The target is an HTH-type transcriptional regulator from Thermococcaceae.

Target sequence: MWMRARTERRKFIEIVERIMVRWGYTATDGKVYAILLLSNRPMTIAELAKETGLSRSSISVALSRLVREYLVTCRREGRTKYFTAVPAFLEKFLRQPRETLEREVRPLEKIVEAMIEKSDDEMRGRLEAILNDLKKLECVLERIIRLEEEESECLTSS

Starting minibinder sequence: LSPGLRELLRELFKLKREALRAGEDQVAKLVRVGRYYASQARSARDFMRMYQLNVNADIRADMSPAEYAMYERILALAERIRREE

Folding the sequences together gives this model.
């Protein structure tokens, strides 16, 4: 695994984990969600436990919360459950629009763009979906910031 | 982006606002999932397939009445759009 790709993956996971903790989730919830976001295929509890070094019970608890919150979906194949993340940045990022745009959304876009350059066709599709969601969020945040500035002007002029 | 899918996304945005105004945060989260699958779909039929597959029976079994009602509203919306395509 190349050092640059591993470094960018680590940074992505750290940023998403921090965001998820800010949203009121646990650090484990955030790490699991970030790993699933970057996976080109559904993952099992065993695979997530192996990648994180956390117990299977901790992973199971995190996944149950993430599924209840509609951030992750699962599908059973035989005796095994497989989990997939649903990108959900738009609704979750609207509370502090300027800080979110500058400190989280734009850095994530740059990281995902770099990962797309190094990806195969299958991974590229997933990464492009993530990037598209982030770009829609960026557009929305910029409009909210502009509206807040306009409303402030209206209040001071009335 | 097809006219049907554009209409689907627009209607899903309205449903999200409705849920948020009603204080139904979990319902709004469900609509967000629908918007994601609509953005990935090639058609209203493709959306319905993905949506039903991923918001599956296990997840639906844990839904509140409000969540389940919204699940069905989203499917009905997509079916109407599919028929008009």
């Amino acid at each position: 695994m190349w050092m640059r790709a591993r470094t960018e993956r680590r940074k992505f996971i750290e940023i998403v984990e921090r965001i998820m903790v800010r949203w009121g989730y646990t650090a484990t919830d955030g790490k699991v969600y970030a790993i699933l976001l970057l996976s080109n295929r559904p993952m099992t509890i065993a695979e997530l436990a192996k990648e994180t070094g956390l117990s299977r019970s901790s992973i199971s608890v995190a996944l149950s919360r993430l599924v209840r919150e509609y951030l992750v979906t699962c599908r059973r194949e035989g005796r095994t459950k497989y989990f997939t993340a649903v990108p959900a940045f738009l609704e979750k990022f609207l509370r502090q629009p300027r800080e979110t745009l500058e400190r989280e959304v734009r850095p994530l876009e740059k990281i995902v763009e770099a990962m797309i350059e190094k990806s195969d066709d299958e991974m590229r599709g997933r990464l492009e979906a993530i990037l598209n969601d982030l770009k829609k969020l960026e557009c929305v945040l910029e409009r909210i910031i502009r509206l807040e500035e306009e409303e402030s002007e209206c209040l001071t002029s009335s | 982006l097809s006219p049907g899918l554009r209409e689907l996304l627009r209607e899903l945005f309205k449903l999200k606002r409705e849920a948020l105004r009603a204080g139904e945060d979990q319902v709004a989260k469900l609509v967000r999932v629908g918007r994601y699958y609509a953005s990935q779909a090639r058609s209203a039929r493709d959306f319905m397939r993905m949506y039903q597959l991923n918001v599956n029976a296990d997840i639906r079994a844990d839904m509140s009445p409000a969540e389940y009602a919204m699940y069905e509203r989203i499917l009905a919306l997509a079916e109407r759009i599919r028929r008009e395509e």

Every structure and outcome here is a computed prediction, and none comes from measurement.

The first mutant puts alanine in place of Gln40 and serine in place of Asn54, on the binder's second and third helices. Predicted binding is much weaker than for the starting design, which remains the parent sequence. Gln40 only grazes target Ala129, and Asn54 target Thr73. The mutant cannot be placed reliably on the target, and such light contacts do not explain why.

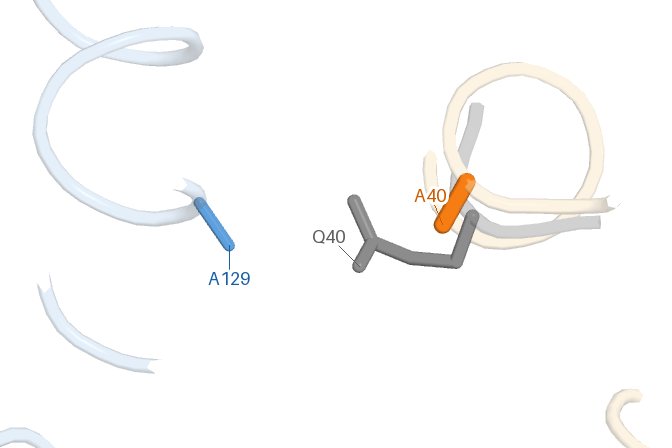
Alanine in place of Gln40 near target Ala129, overlaid on the parent pose, with the old side chain gray, the new one orange and the target blue. Here and below, any dashes link polar atoms that lie close in one sampled model; some don't hold up in repeat predictions, and the text doesn't count them.

Histidine in place of Lys29 and phenylalanine in place of Tyr37, both on helix 2, are predicted to impair binding. Lys29 rests against target Glu69 and Tyr70 and forms a salt bridge with the glutamate, while Tyr37 brushes target Thr73 and Val86. No dependable bound structure emerges, and the effects of removing the charge and the hydroxyl cannot be separated.

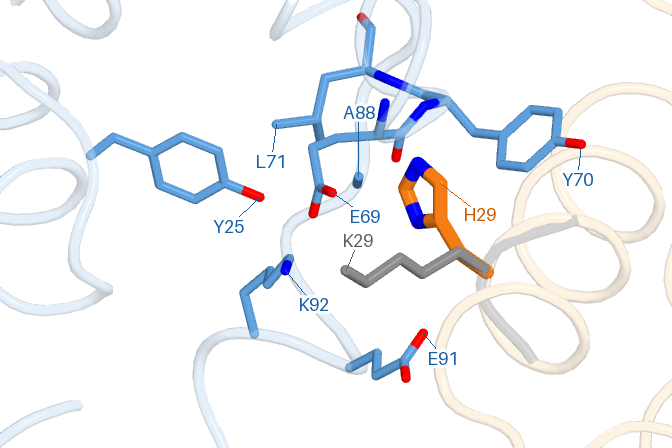
Histidine in place of Lys29, overlaid near target Glu69, Tyr70, Glu91 and Lys92.

With threonine in place of Leu30 on helix 2, predicted affinity decreases sharply. The leucine lies against the ring of target Tyr70, whereas the mutant has no well-defined docking position. A shorter, more polar side chain probably covers that aromatic surface poorly, and threonine is also less suited to a helix.

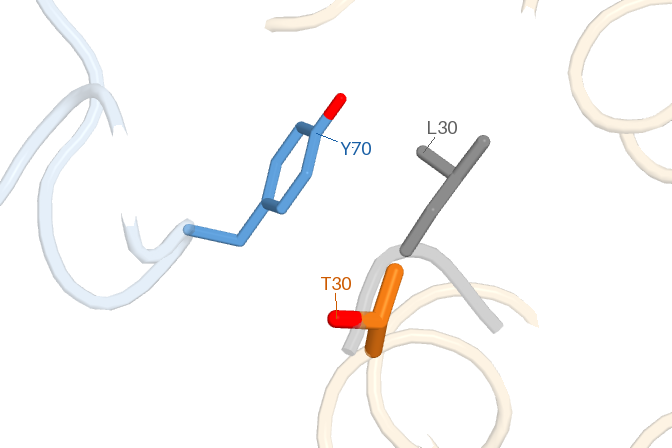
Threonine in place of Leu30, overlaid beside target Tyr70.

Methionine in place of Gln26 together with valine in place of Tyr36, again on helix 2, is expected to hurt badly. Gln26 hydrogen bonds to the backbone of target Arg68, and Tyr36 covers target Val86 and Pro87. Valine may be too short to reach that patch, but the mutant's placement is uncertain and either mutation could be responsible.

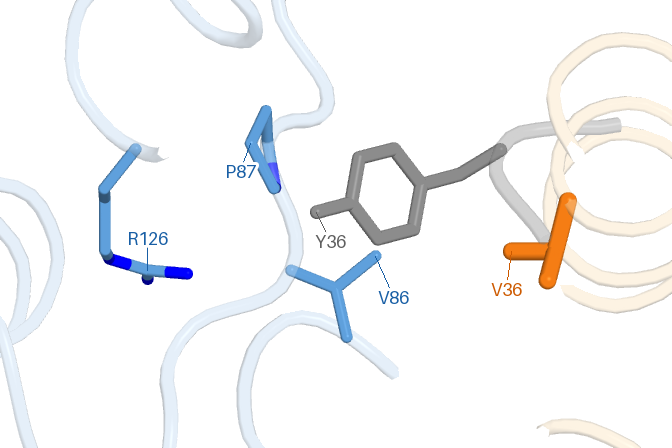
Valine in place of Tyr36, overlaid near target Val86 and Pro87.

Next come threonine in place of Tyr37 and, on helix 5, glutamine in place of Glu67. Predicted binding is far weaker, with no convincing complex. Tyr37 makes only marginal contact in the parent sequence, but Glu67 both leans on target Tyr70 and hydrogen bonds to it. A neutral amide may accept that bond less well than a carboxylate, although this pair does not isolate the effect.

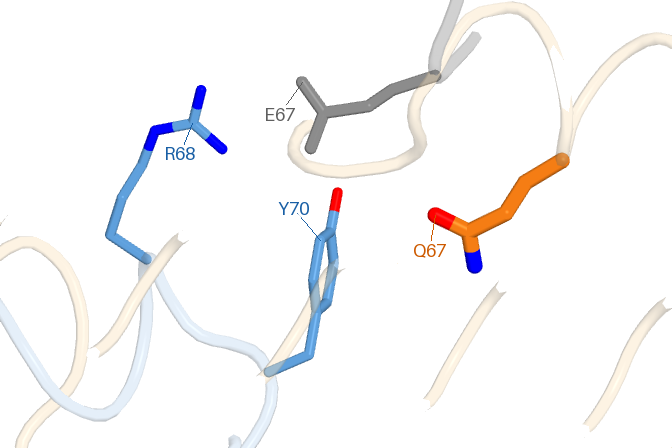
Glutamine in place of Glu67, overlaid near target Arg68 and Tyr70.

Tyrosine in place of Asn54, combined with alanine in place of Ile59 on helix 4, is predicted to impair binding severely. Ile59 sits against target Val67 and Thr73, and alanine would probably leave a gap there. A bulky ring at binder position 54 might also crowd target Thr73. With no trustworthy model of the bound mutant, both remain possibilities.

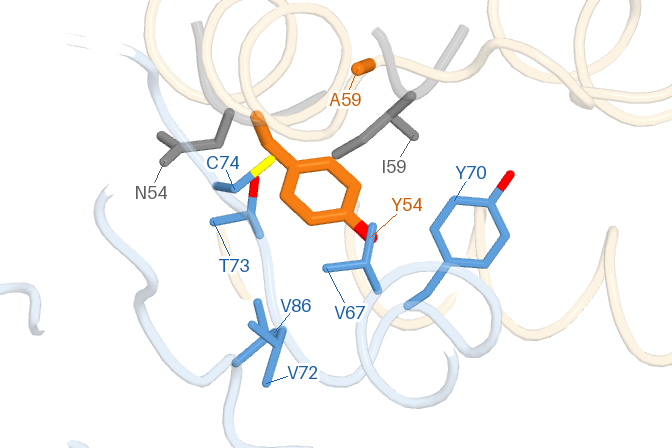
Tyrosine in place of Asn54 and alanine in place of Ile59, overlaid near target Val67, Thr73 and Cys74.

Phenylalanine in place of Gln26 greatly decreases predicted affinity and leaves the binding mode unresolved. The ring cannot reproduce glutamine's hydrogen bond to the backbone of target Arg68. That need not be the cause, since a large, rigid side chain may simply fit poorly here.

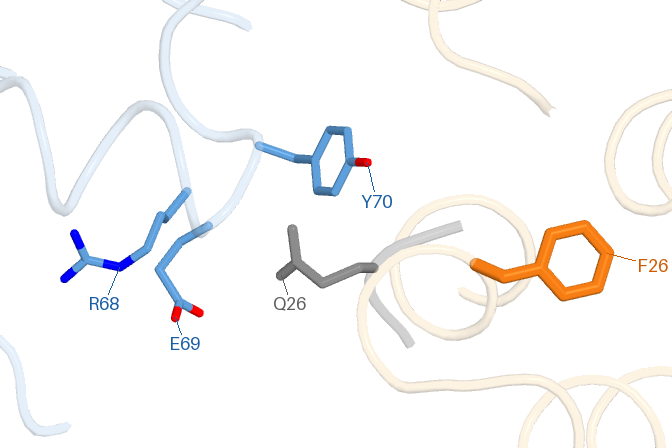
Phenylalanine in place of Gln26, with target Arg68, Glu69 and Tyr70.

Another mutant has leucine in place of Gln26 and serine in place of Asn56, in the loop after helix 3. Predicted binding is much stronger. Leu26 gives up the hydrogen bond to target Arg68 and settles against target Glu69 and Tyr70, while Ser56 keeps the loop's hydrogen bond to the backbone of target Cys74.

The binder also shifts. Its Val33 now touches target Thr73, its Tyr37 hydrogen bonds to the same threonine, and its Leu53 meets target Arg75, although its Lys29 loses close packing with target Glu69. The gain plausibly comes from this new seating, which cannot be credited to either mutation alone. Both enter the parent sequence.

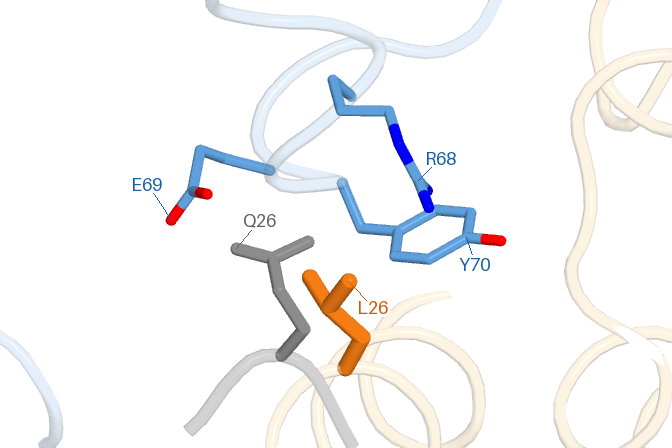
Leucine in place of Gln26, with target Arg68, Glu69 and Tyr70.

Arginine in place of Leu53 on helix 3, with asparagine in place of Ser56, is expected to hurt greatly. The parent's contacts from Leu53 to target Arg75 and from Ser56 to target Cys74 have no reliable counterpart, because the mutant's docking is uncertain. Two neighboring arginines could repel each other, but the loop mutation might account for the loss by itself.

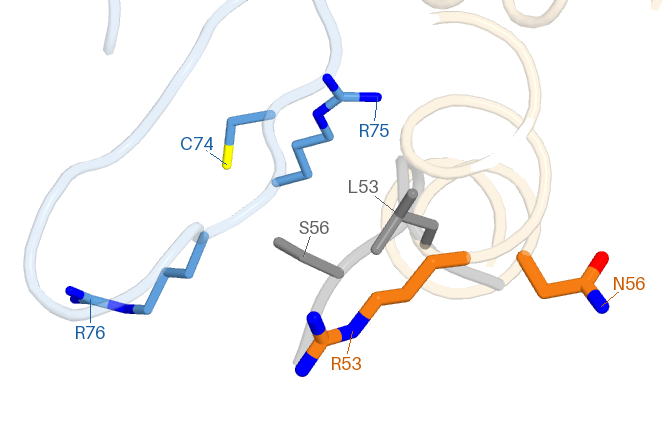
Arginine in place of Leu53 and asparagine in place of Ser56, overlaid near target Cys74, Arg75 and Arg76.

With histidine in place of Lys29 as the only mutation, predicted binding is much weaker. Histidine keeps contact with target Tyr70 and reaches target Phe89 and Lys92, but lacks the salt bridge to target Glu69. The binder moves, so its Arg32 loses a hydrogen bond to the backbone of target Tyr70 and its packing against target Glu91, and its Val33 leaves target Thr73. Accommodating the ring seems to cost the neighbors their contacts.

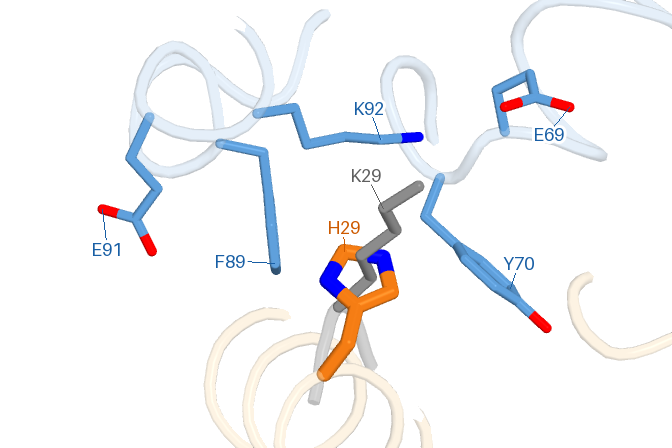
Histidine in place of Lys29, with target Glu69, Tyr70, Phe89 and Lys92.

Leucine in place of Ile59 decreases predicted affinity. Isoleucine touches target Val67, Thr73 and Cys74, while leucine retains only the valine. The two side chains are equal in size and similarly hydrophobic, so the position of the branch probably matters.

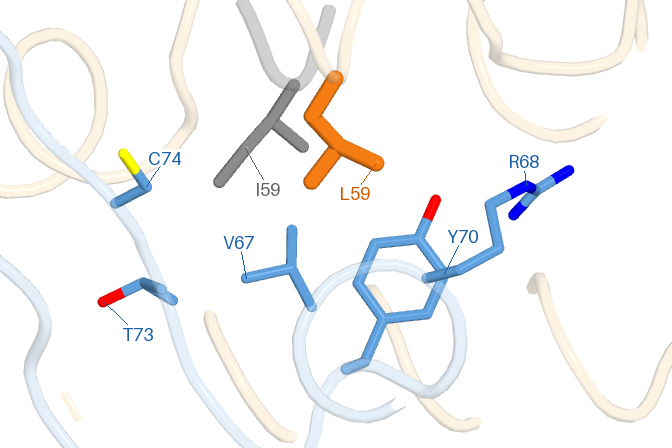
Leucine in place of Ile59, with target Val67, Thr73 and Cys74.

Phenylalanine in place of Tyr36 is predicted to impair binding heavily, and no clear bound arrangement remains. Tyrosine's contacts with target Val86 and Pro87 do not explain this, since phenylalanine keeps the ring. The hydroxyl appears to matter even without an identified hydrogen bond to the target.

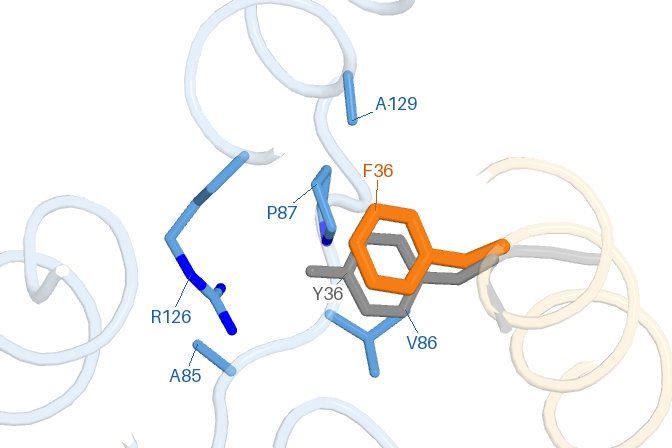
Phenylalanine in place of Tyr36, overlaid near target Val86 and Pro87.

Serine in place of Lys29 is predicted to improve binding. Lysine pairs with target Glu69 but also sits near the like charge of target Lys92. Serine gives up both, stays against target Tyr70 and hydrogen bonds to target Glu91. Elsewhere, binder Phe13 and Val33 gain contacts with target Glu149 and Val86 respectively, while binder Lys16 loses a salt bridge to target Glu91.

Histidine also largely removes the charge, so relief of repulsion is unlikely to be the whole story. Serine's small size and new hydrogen bond probably count too. Ser29 joins the parent sequence.

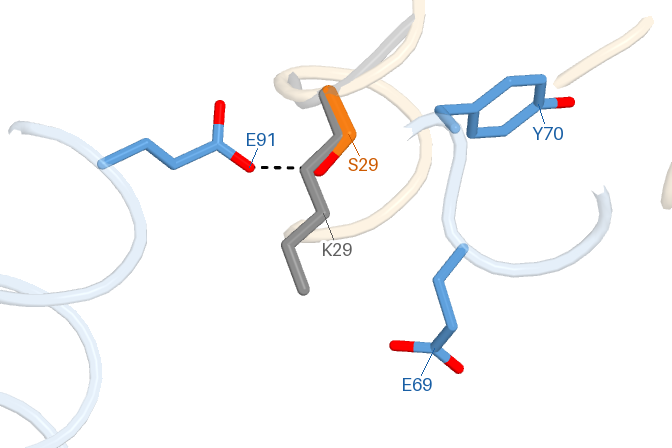
Serine in place of Lys29 near target Glu69, Tyr70 and Glu91, with the old binder overlaid on the new pose.

With tyrosine in place of Lys16 on helix 1 and asparagine in place of Ser56, predicted affinity decreases steeply. Lys16 forms salt bridges with target Glu148 and Glu151, and Ser56 bonds to the backbone of target Cys74. The mutant alters two separate contact sites and yields no credible complex, so the pair alone cannot show which matters.

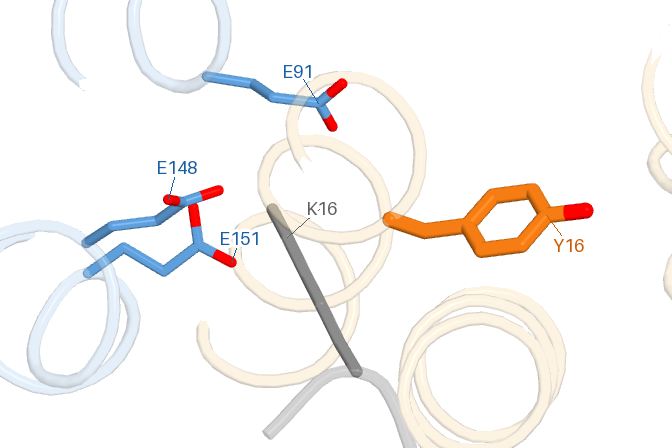
Tyrosine in place of Lys16, overlaid near target Glu91, Glu148 and Glu151.

Asparagine in place of Ser56, by itself, makes predicted binding far weaker and the docking uncertain. This isolates serine as important in the current parent sequence. Asparagine bonds to the same backbone of target Cys74 in the starting design, so the likely difference is geometry: the shorter serine may let the loop make that bond in the shifted pose.

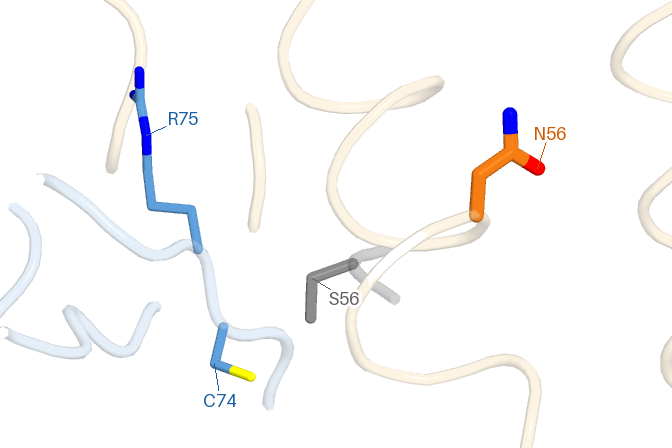
Asparagine in place of Ser56, overlaid near target Cys74 and Arg75.

Tyrosine in place of Lys16, by itself, is expected to hurt badly as well. No reliable structure shows where the ring goes, but a neutral side chain cannot replace the salt bridges to target Glu148 and Glu151. This acidic patch appears to favor a positive partner.

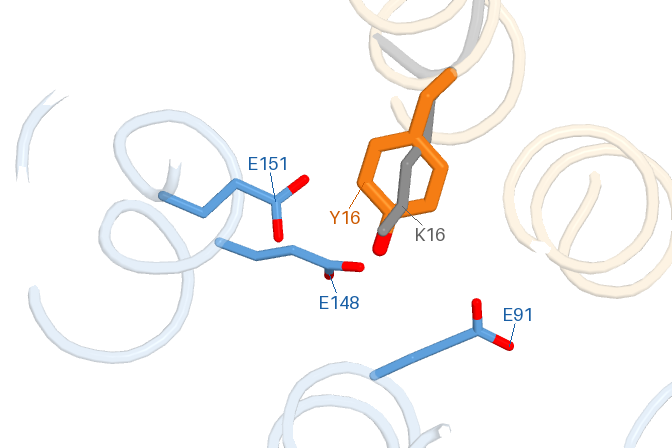
Tyrosine in place of Lys16, overlaid beside target Glu148 and Glu151.

Glutamate in place of both Arg45 and Leu53, on helix 3, gives weaker predicted binding. Binder position 45 has no consistent target contact before or after. Leu53 lies against target Arg75, whereas Glu53 only skims target Cys74 and Arg75 and forms no salt bridge despite the opposite charge. Lost packing is a reasonable explanation, though an indirect effect from position 45 is possible.

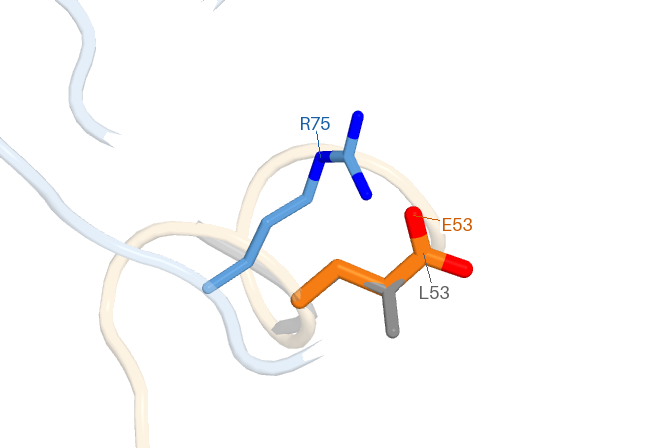
Glutamate in place of Leu53 near target Arg75, with the old binder overlaid on the new pose.

The best design overall carries leucine in place of Gln26, serine in place of Lys29 and serine in place of Asn56. Its predicted binding is much stronger than the starting design's, and its interface is modelled with confidence.

Final sequence: LSPGLRELLRELFKLKREALRAGEDLVASLVRVGRYYASQARSARDFMRMYQLNVSADIRADMSPAEYAMYERILALAERIRREE

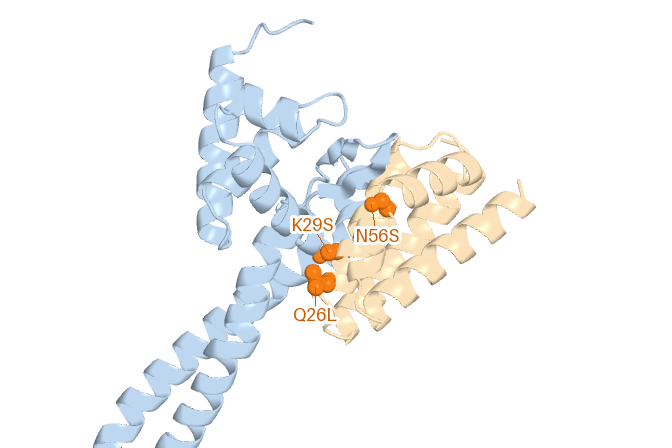
The final complex, with the target pale blue, the binder pale orange and the side chains that differ from the start as orange spheres.

The predictions favor a binder that surrounds target Tyr70, here with hydrophobic Leu26, Leu30, Val33 and Met63 and a hydrogen bond from Glu67. Along binder helix 2, they favor a small polar serine at 29 and a full tyrosine at 36, the latter over target Val86 and Pro87. Binder Arg32 pairs with target Glu91, and binder Tyr37 hydrogen bonds to target Thr73, though neither is tested alone.

Against target residues 73 to 75, the preferred binder residues are a short hydrogen-bonding Ser56, a beta-branched Ile59 and, less certainly, a hydrophobic Leu53. Complementary charges complete the interface, with binder Lys16 facing target Glu148 and Glu151, and the untested binder Asp58 facing target Arg76 and Lys81.

On the binder, the predictions argue against phenylalanine at 26, histidine at 29, threonine at 30 and tyrosine at 16. They also disfavor three mutations that look conservative: phenylalanine at 36, asparagine at 56 and leucine at 59.